Designing a minibinder for a cytochrome c oxidase subunit

The target is a cytochrome c oxidase subunit from Opisthokonta, or possibly one domain of it.

Target sequence: MSEETPLRTVGFDARFPNQNQTKHCWQSYVDYHKCINAKGEDFEPCKVFFKTYSALCPVDWVEKWDGQREAGKFAGDLN

Starting binder: QSKVEDLRRVLRAMLRRNKVSFDRLLKDPEGERKVRRYFRHFIRVFLSEISKEEVRAVILEVKPEISEPAFELLLEILEEQ

Structure prediction before any mutation:
């Protein structure tokens, strides 16, 4: 009875209404680094992922994740 | 659809999302170093697509939407490039 018109099939949790933006932020950050690792920093199509995560992610998260990547401790699969 | 319009949209979104964080971080030297690192990477990506003059124009356009310290830092980093 609770779902009247589900507009999304994955990951929506009404207790945390901003979780879709959080997932999009994370996915874009990961996709950016996957893309540049596979194609090189100069590959133009990767920039869409950078632009997306720059718009969606809090700066504190990006700085934390950048540090984790530099230390070899990042949880996401970048390959 | 221009790359300048991409910068305008992304910069405004980034500044609005981080307004409180930037104000807090810029109050101490470690926070300022973090913001400098973030702005430098951001500016370098856009300088690979559009001219320095175009980036400067957008930064000037958003000046009323950000604090003076964040504005001055963005311009300083741009001029270093």
């Amino acid at each position: 009875m609770s779902e009247e018109t589900p507009l999304r099939t994955v990951g929506f949790d009404a207790r945390f209404p901003n979780q879709n933006q959080t997932k999009h932020c994370w996915q874009s950050y990961v996709d950016y680094h996957k893309c540049i690792n596979a194609k090189g920093e100069d590959f133009e199509p990767c920039k869409v992922f950078f632009k997306t995560y720059s718009a969606l992610c809090p700066v504190d998260w990006v700085e934390k994740w950048d540090g984790q990547r530099e230390a070899g401790k990042f949880a996401g699969d970048l390959n | 659809q221009s790359k300048v319009e991409d910068l305008r949209r992304v910069l405004r979104a980034m500044l609005r999302r981080n307004k409180v964080s930037f104000d807090r971080l810029l109050k101490d030297p470690e926070g300022e170093r973090k913001v400098r690192r973030y702005f430098r990477h951001f500016i370098r990506v856009f300088l690979s697509e559009i001219s320095k003059e175009e980036v400067r124009a957008v930064i000037l356009e958003v000046k009323p939407e950000i604090s003076e310290p964040a504005f001055e830092l963005l311009l300083e980093i741009l001029e270093e490039q």

Every structure and binding outcome here is a computational prediction, not a laboratory measurement.

1. In the starting binder, our first baseline, Val10 on helix 1 rests against target Lys51 and Ser54. Does Val10Glu compromise binding? Yes, predicted binding is severely compromised, and the edit is dropped. The mutant has no reliable docked position. Glutamate might seem a natural partner for lysine, but this spot probably suits a small nonpolar side chain better.

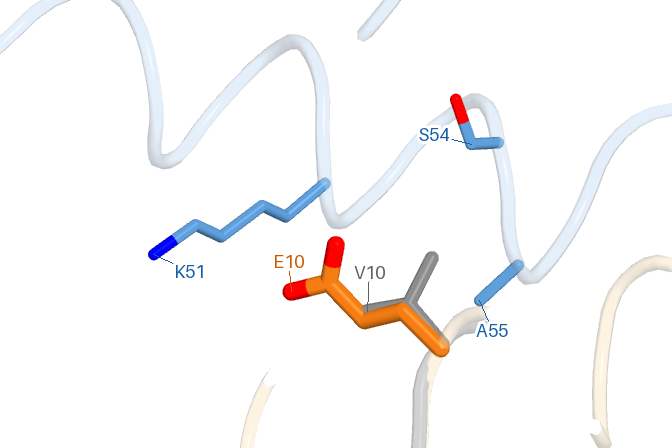
Val10Glu is overlaid on the baseline pose, with the old side chain gray, the new one orange, and target Lys51, Ser54 and Ala55 blue. Here and below, any dashes link polar atoms that lie close in one sampled model; the discussion ignores those that don't recur across predictions.

2. Binder Phe46, on helix 2, lies against target Lys51. How does Phe46Arg change binding? It sharply erodes predicted binding, so the baseline stands. No convincing complex forms, plausibly because arginine brings a positive charge up to the positive lysine.

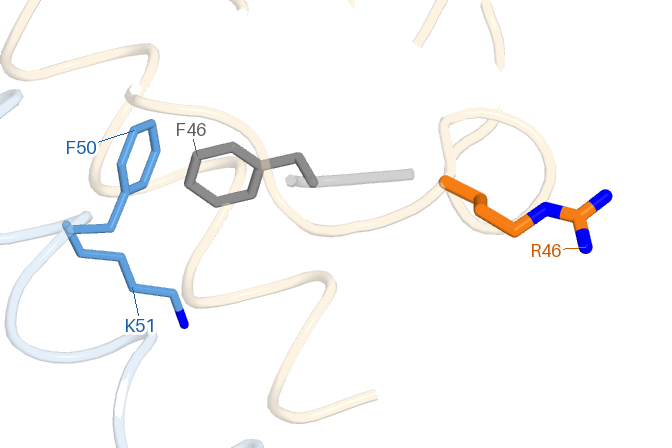
Phe46Arg is overlaid on the baseline pose beside target Phe50 and Lys51.

3. Binder Val10 touches target Lys51 and Ser54, binder Met14 grazes that serine, and binder Tyr38 covers target Val59 and Val62. Could Val10Leu+Met14Pro+Tyr38Phe give a tighter hold? No, the modelled hold is far looser, and the edits are discarded. The new contacts cannot be placed with confidence. Proline is a likely suspect because it interrupts a helix's backbone hydrogen bonds, but its effect is not isolated here.

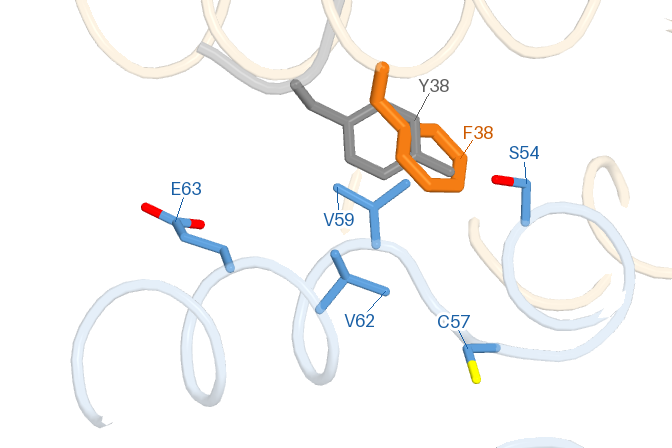
Tyr38Phe is shown with target Val59, Val62 and Glu63.

4. Return to binder Val10, next to target Lys51 and Ser54. Is binding diminished in the Val10Gln mutant? Yes, predicted binding is greatly diminished, and valine stays. The binder finds no dependable placement. Since neutral glutamine fails as glutamate does, extra length or polarity is a likelier cause than charge alone.

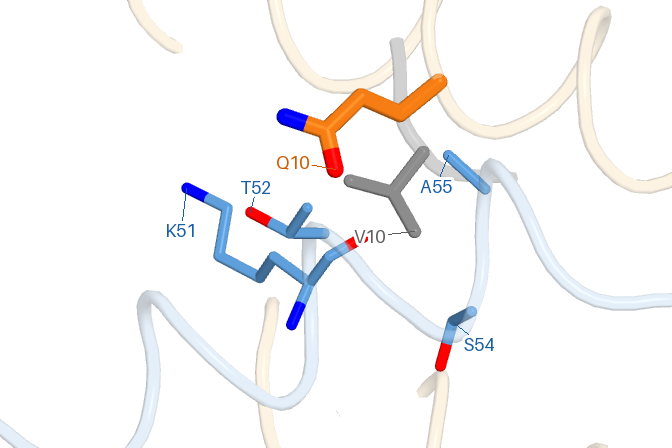
Val10Gln appears among target Lys51, Thr52, Ser54 and Ala55.

5. Binder Leu25 brushes target Val59 and Asp60, binder Tyr38 meets target Val59 and Val62, and binder Val45 meets target Phe50. Does Leu25Met+Tyr38Ile+Val45Ala compromise binding? Yes, computed binding is weaker, and the baseline is kept. Binder Met25 still only skims the surface, and binder Ile38 exchanges target Val62 for Glu63. Binder Ala45 keeps target Phe50 and adds a backbone hydrogen bond to target Lys47. Elsewhere, binder Arg37 moves its salt bridge from target Glu70 to Glu63, and binder Phe42 loses target Ser54. Smaller side chains may loosen the packing of helix 2, though no single edit can be blamed.

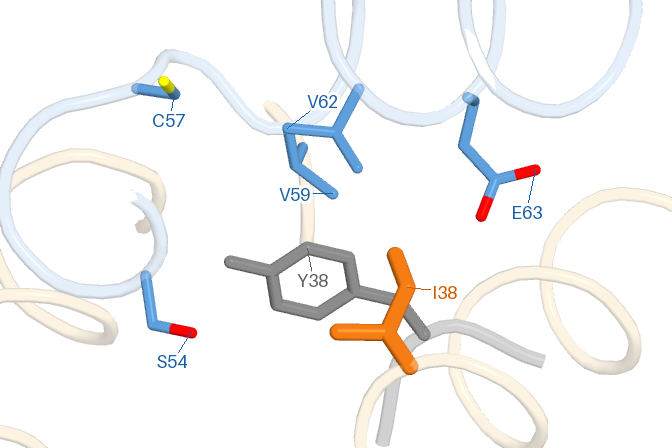
Tyr38Ile is shown beside target Val59, Val62 and Glu63.

6. Binder Arg17 hydrogen-bonds to the backbone of target Ala55 and Leu56 and lies along target Leu56, Cys57 and Pro58. Binder Ser21 grazes target Val59 and Asp60, while binder Tyr38 covers target Val59 and Val62. How does Arg17Met+Ser21Phe+Tyr38Asn change binding? It erodes predicted binding badly and is set aside. No trustworthy arrangement emerges. Methionine cannot reproduce arginine's side-chain hydrogen bonds, which may be part of the cause.

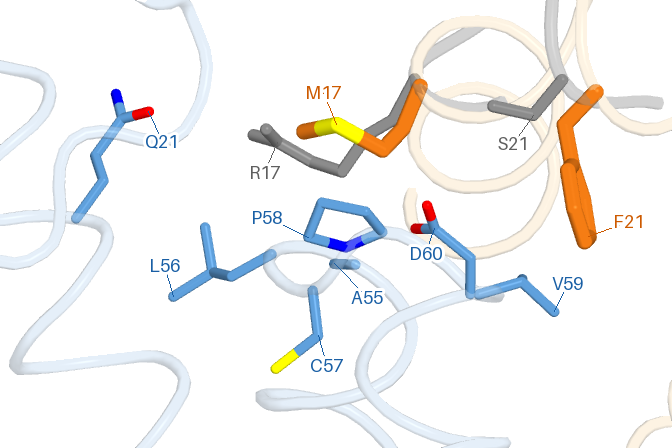
Arg17Met and Ser21Phe are drawn with the target stretch from Ala55 to Asp60.

7. While binder Arg17 holds that target backbone, binder Lys34 touches target Glu63 and binder Arg37 forms a salt bridge with target Glu70. Could Arg17Met+Lys34Asn+Arg37Asn tighten the hold? No, a much looser hold is predicted, and the baseline remains. The binder's position becomes uncertain. Removing three positive charges probably reduces attraction to the target's acidic patch. Arg17Met is common to this mutant and the previous one, which is suggestive but not proof.

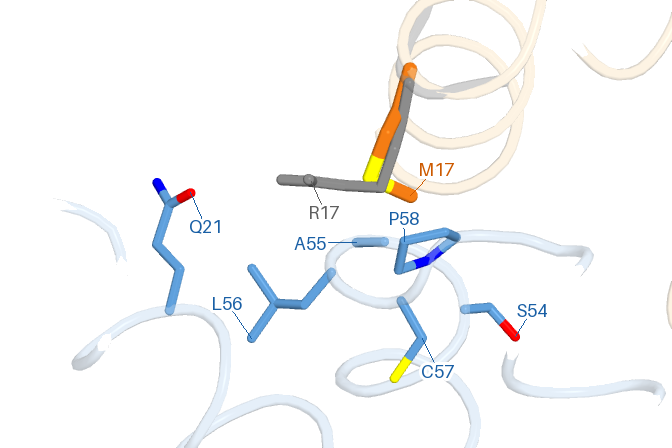
Arg17Met is overlaid on the baseline pose near target Ala55, Leu56, Cys57 and Pro58.

8. Binder His41, on helix 2, leans on target Phe50. Is binding diminished in the His41Gln mutant? Yes, predicted binding is diminished, so histidine stays. The glutamine still touches target Phe50 and even gains a hydrogen bond to target Tyr32, so the contacts do not explain the loss. Perhaps a flat ring fits this aromatic patch better than a flexible amide.

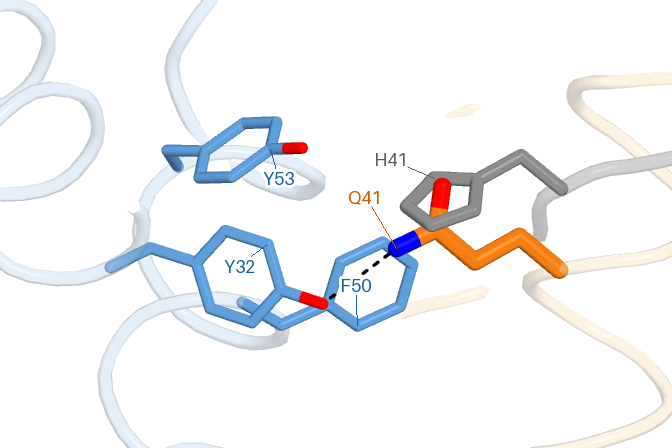
His41Gln is shown with target Tyr32, Phe50 and Tyr53.

9. Binder Asn18 touches target Pro58 and Val59 and hydrogen-bonds to the latter's backbone. Binder Met14 skims target Ser54, and binder Val45 meets target Phe50. Does Met14Glu+Asn18Phe+Val45Ala compromise binding? Yes, modelled binding suffers heavily, and none of the edits is kept. There is no credible complex to inspect. Phenylalanine lacks asparagine's hydrogen-bonding amide, and glutamate may bury a charge, so either could contribute.

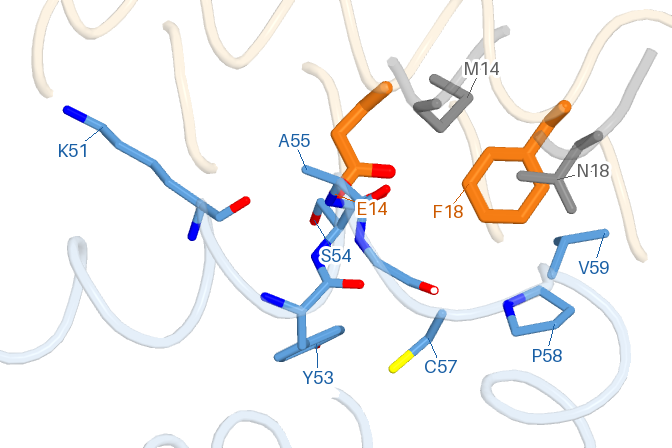
Asn18Phe and Met14Glu are overlaid on the baseline pose near target Ser54, Pro58 and Val59.

10. Binder Asp6 forms a salt bridge with target Lys51, binder Asn18 holds target Pro58 and Val59, and binder Leu25 brushes target Val59 and Asp60. How does Asp6Arg+Asn18Tyr+Leu25Ile change binding? It greatly erodes computed binding, leaving the baseline in place. The mutant settles into no clear orientation. Arginine may repel the target lysine, and tyrosine may be too bulky for the asparagine's place, but the effects cannot be separated.

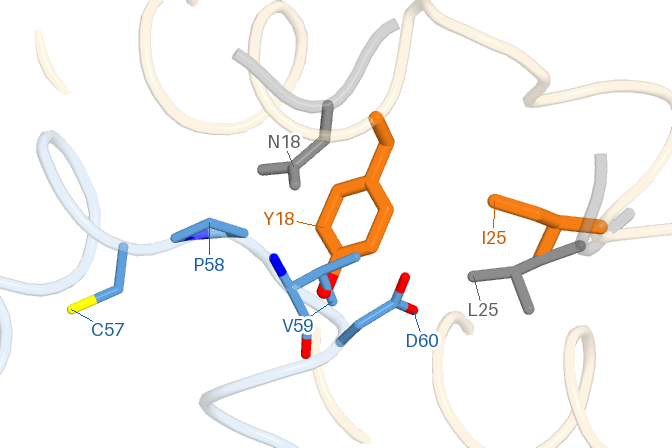
Asn18Tyr and Leu25Ile are overlaid on the baseline pose beside target Pro58, Val59 and Asp60.

11. Binder Asp6 pairs with target Lys51, binder Leu25 just reaches target Val59 and Asp60, and binder Tyr38 covers target Val59 and Val62. Could Asp6Glu+Leu25Arg+Tyr38Arg give a tighter hold? Yes, the predicted hold is far tighter, and this mutant becomes the baseline. Binder Glu6 keeps the salt bridge to target Lys51, binder Arg25 adds bridges to target Asp60 and Glu63, and binder Arg38 rests on target Val62. Binder Met14 also settles against target Ser54, while binder Glu49 slips off target Lys47. Matching the acidic patch with positive charge is the likely benefit, though the credit belongs to the three edits together.

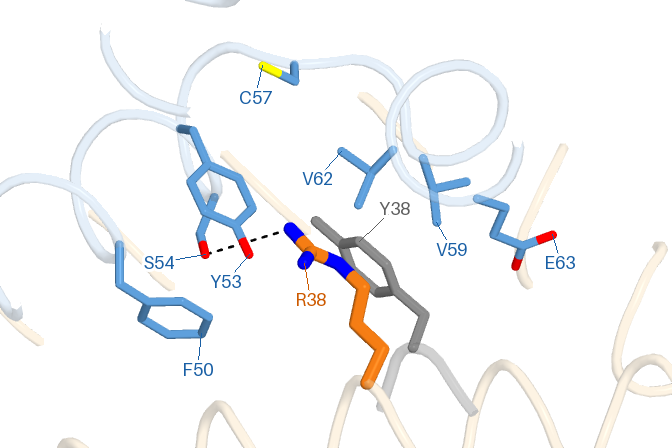
Tyr38Arg is shown with target Val59, Val62 and Glu63.

12. Binder Met14, Arg38 and Phe46 now touch target Ser54, Val62 and Lys51, respectively. Is binding diminished in the Met14Tyr+Arg38Phe+Phe46Glu mutant? Yes, predicted binding falls steeply, and the edits are dropped. No interface can be reliably described. Crowding by tyrosine or the loss of a positive charge near the acidic patch may outweigh any attraction between the new glutamate and the target lysine.

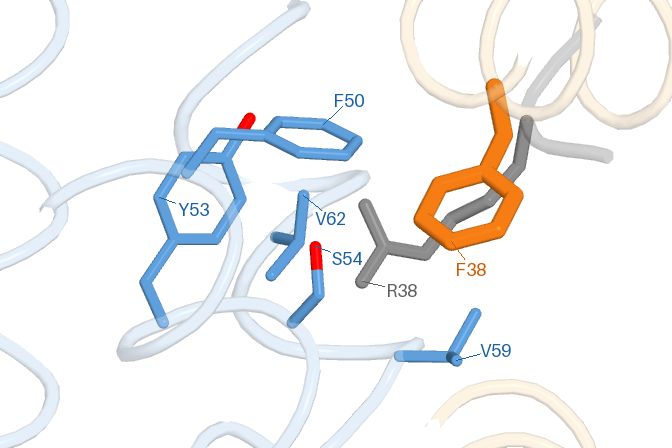
Arg38Phe appears near target Ser54, Val59 and Val62.

13. Binder Ser21 grazes target Val59 and Asp60, binder Phe22 presses on that valine, and binder Arg38 meets target Val62. Does Ser21Trp+Phe22Gln+Arg38Ser compromise binding? Yes, binding is expected to be far weaker, and the baseline holds. The docking is too uncertain to read. The edits plausibly strip packing from both target valines while adding a bulky ring nearby.

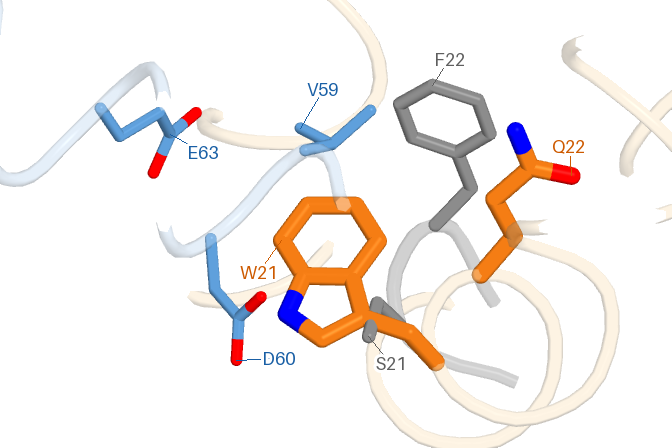
Ser21Trp and Phe22Gln are drawn with target Val59, Asp60 and Glu63.

14. Binder Leu7, on helix 1, makes no lasting contact with the target. How does Leu7His change binding? It erodes predicted binding, so leucine stays. The histidine only grazes target Lys51, which explains little. Leucine may help indirectly, by supporting the binder's own helical fold.

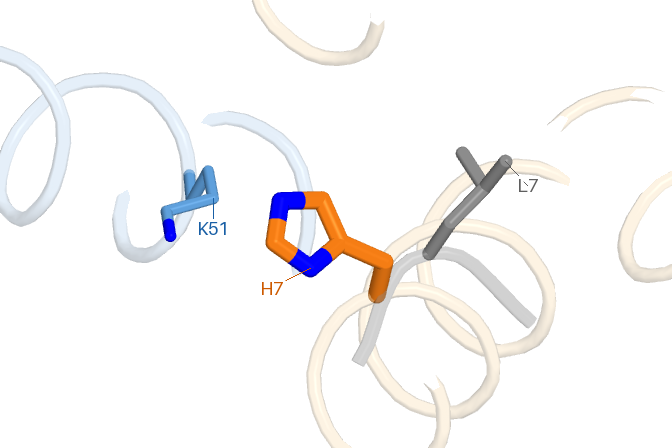
Leu7His is shown near target Lys51.

15. Binder Phe46 still lies against target Lys51. Could Phe46Tyr give a tighter hold? Yes, the modelled hold is tighter, and the edit joins the baseline. The tyrosine keeps the lysine contact, while binder Val45 gains a contact with the same lysine and binder Val10 loses one. A small shift in packing may be responsible, since no hydrogen bond from the added hydroxyl to the target appears.

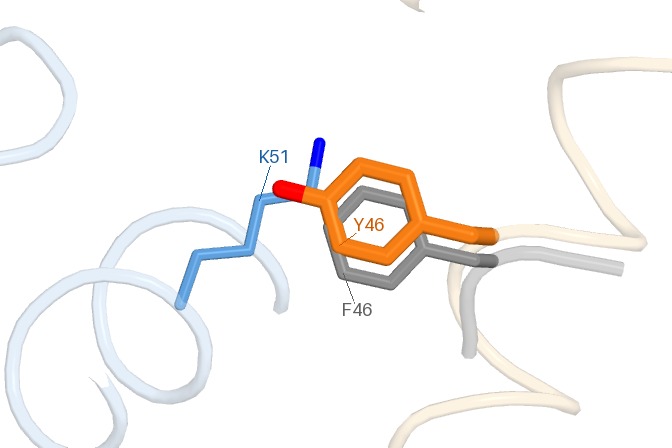
Phe46Tyr is shown beside target Lys51.

16. Binder Phe42, on helix 2, spans target Phe50 and Ser54. Is binding diminished in the Phe42Val mutant? Yes, computed binding is drastically diminished, and phenylalanine stays. No well-defined complex remains. Valine is also nonpolar, but it is probably too short to fill the ring's space, and it is less suited to a helix.

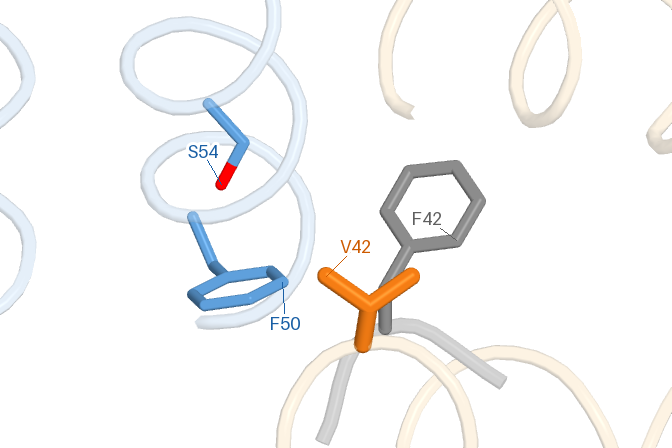
Phe42Val is drawn with target Phe50 and Ser54.

17. Binder Tyr46 rests on target Lys51. Does Tyr46Ala compromise binding? No, predicted binding is about the same, and the baseline keeps its tyrosine. The alanine has no persistent target contact, binder Phe42 loses target Ser54, and binder Val45 loses target Lys51. In exchange, binder Val10 regains target Lys51 and binder Glu49 regains target Lys47. These shifts may offset one another. The ring appears dispensable here, which suggests that the trouble with Phe46Arg comes from what arginine adds.

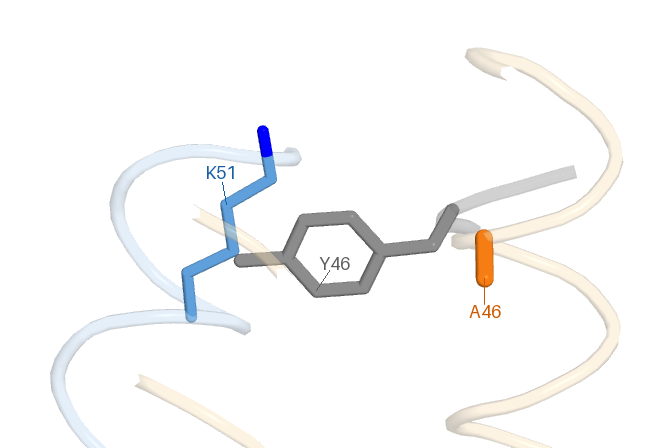
Tyr46Ala is shown with target Lys51.

The best design overall is mutant 15, which carries Asp6Glu+Leu25Arg+Tyr38Arg+Phe46Tyr and is predicted to bind far better than the starting binder.

Final binder: QSKVEELRRVLRAMLRRNKVSFDRRLKDPEGERKVRRRFRHFIRVYLSEISKEEVRAVILEVKPEISEPAFELLLEILEEQ

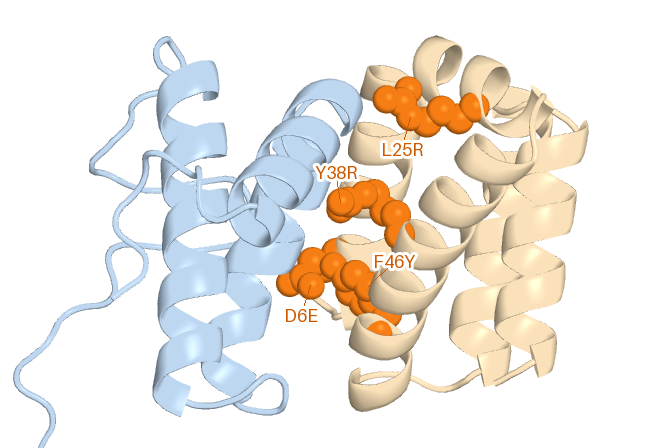
The final complex shows the target in pale blue and the binder in pale orange, with Asp6Glu, Leu25Arg, Tyr38Arg and Phe46Tyr as orange spheres.

What, then, does this target want from a binder? The predictions favor complementary charges on either side of a packed center. In the final model, binder Arg24, Arg25 and Arg38 form salt bridges with the acidic patch of target Asp60, Glu63 and Asp66, while binder Glu6 and Glu49 pair with target Lys51.

Between these regions, the predictions favor rings at binder His41 and Phe42, which join binder Val45 against target Phe50. They also favor keeping the hydrogen-bonding binder residues Arg17 and Asn18 along the target backbone from Ala55 to Val59, with nonpolar binder Met14 on target Ser54 and binder Phe22 on target Val59. The evidence for these last four is less direct, because they change only alongside other edits.

Binder position 46 does better with tyrosine than phenylalanine and tolerates alanine, but the predictions argue against arginine there, next to target Lys51. They also disfavor longer polar replacements for binder Val10, histidine in place of binder Leu7, and shrinking binder Phe42.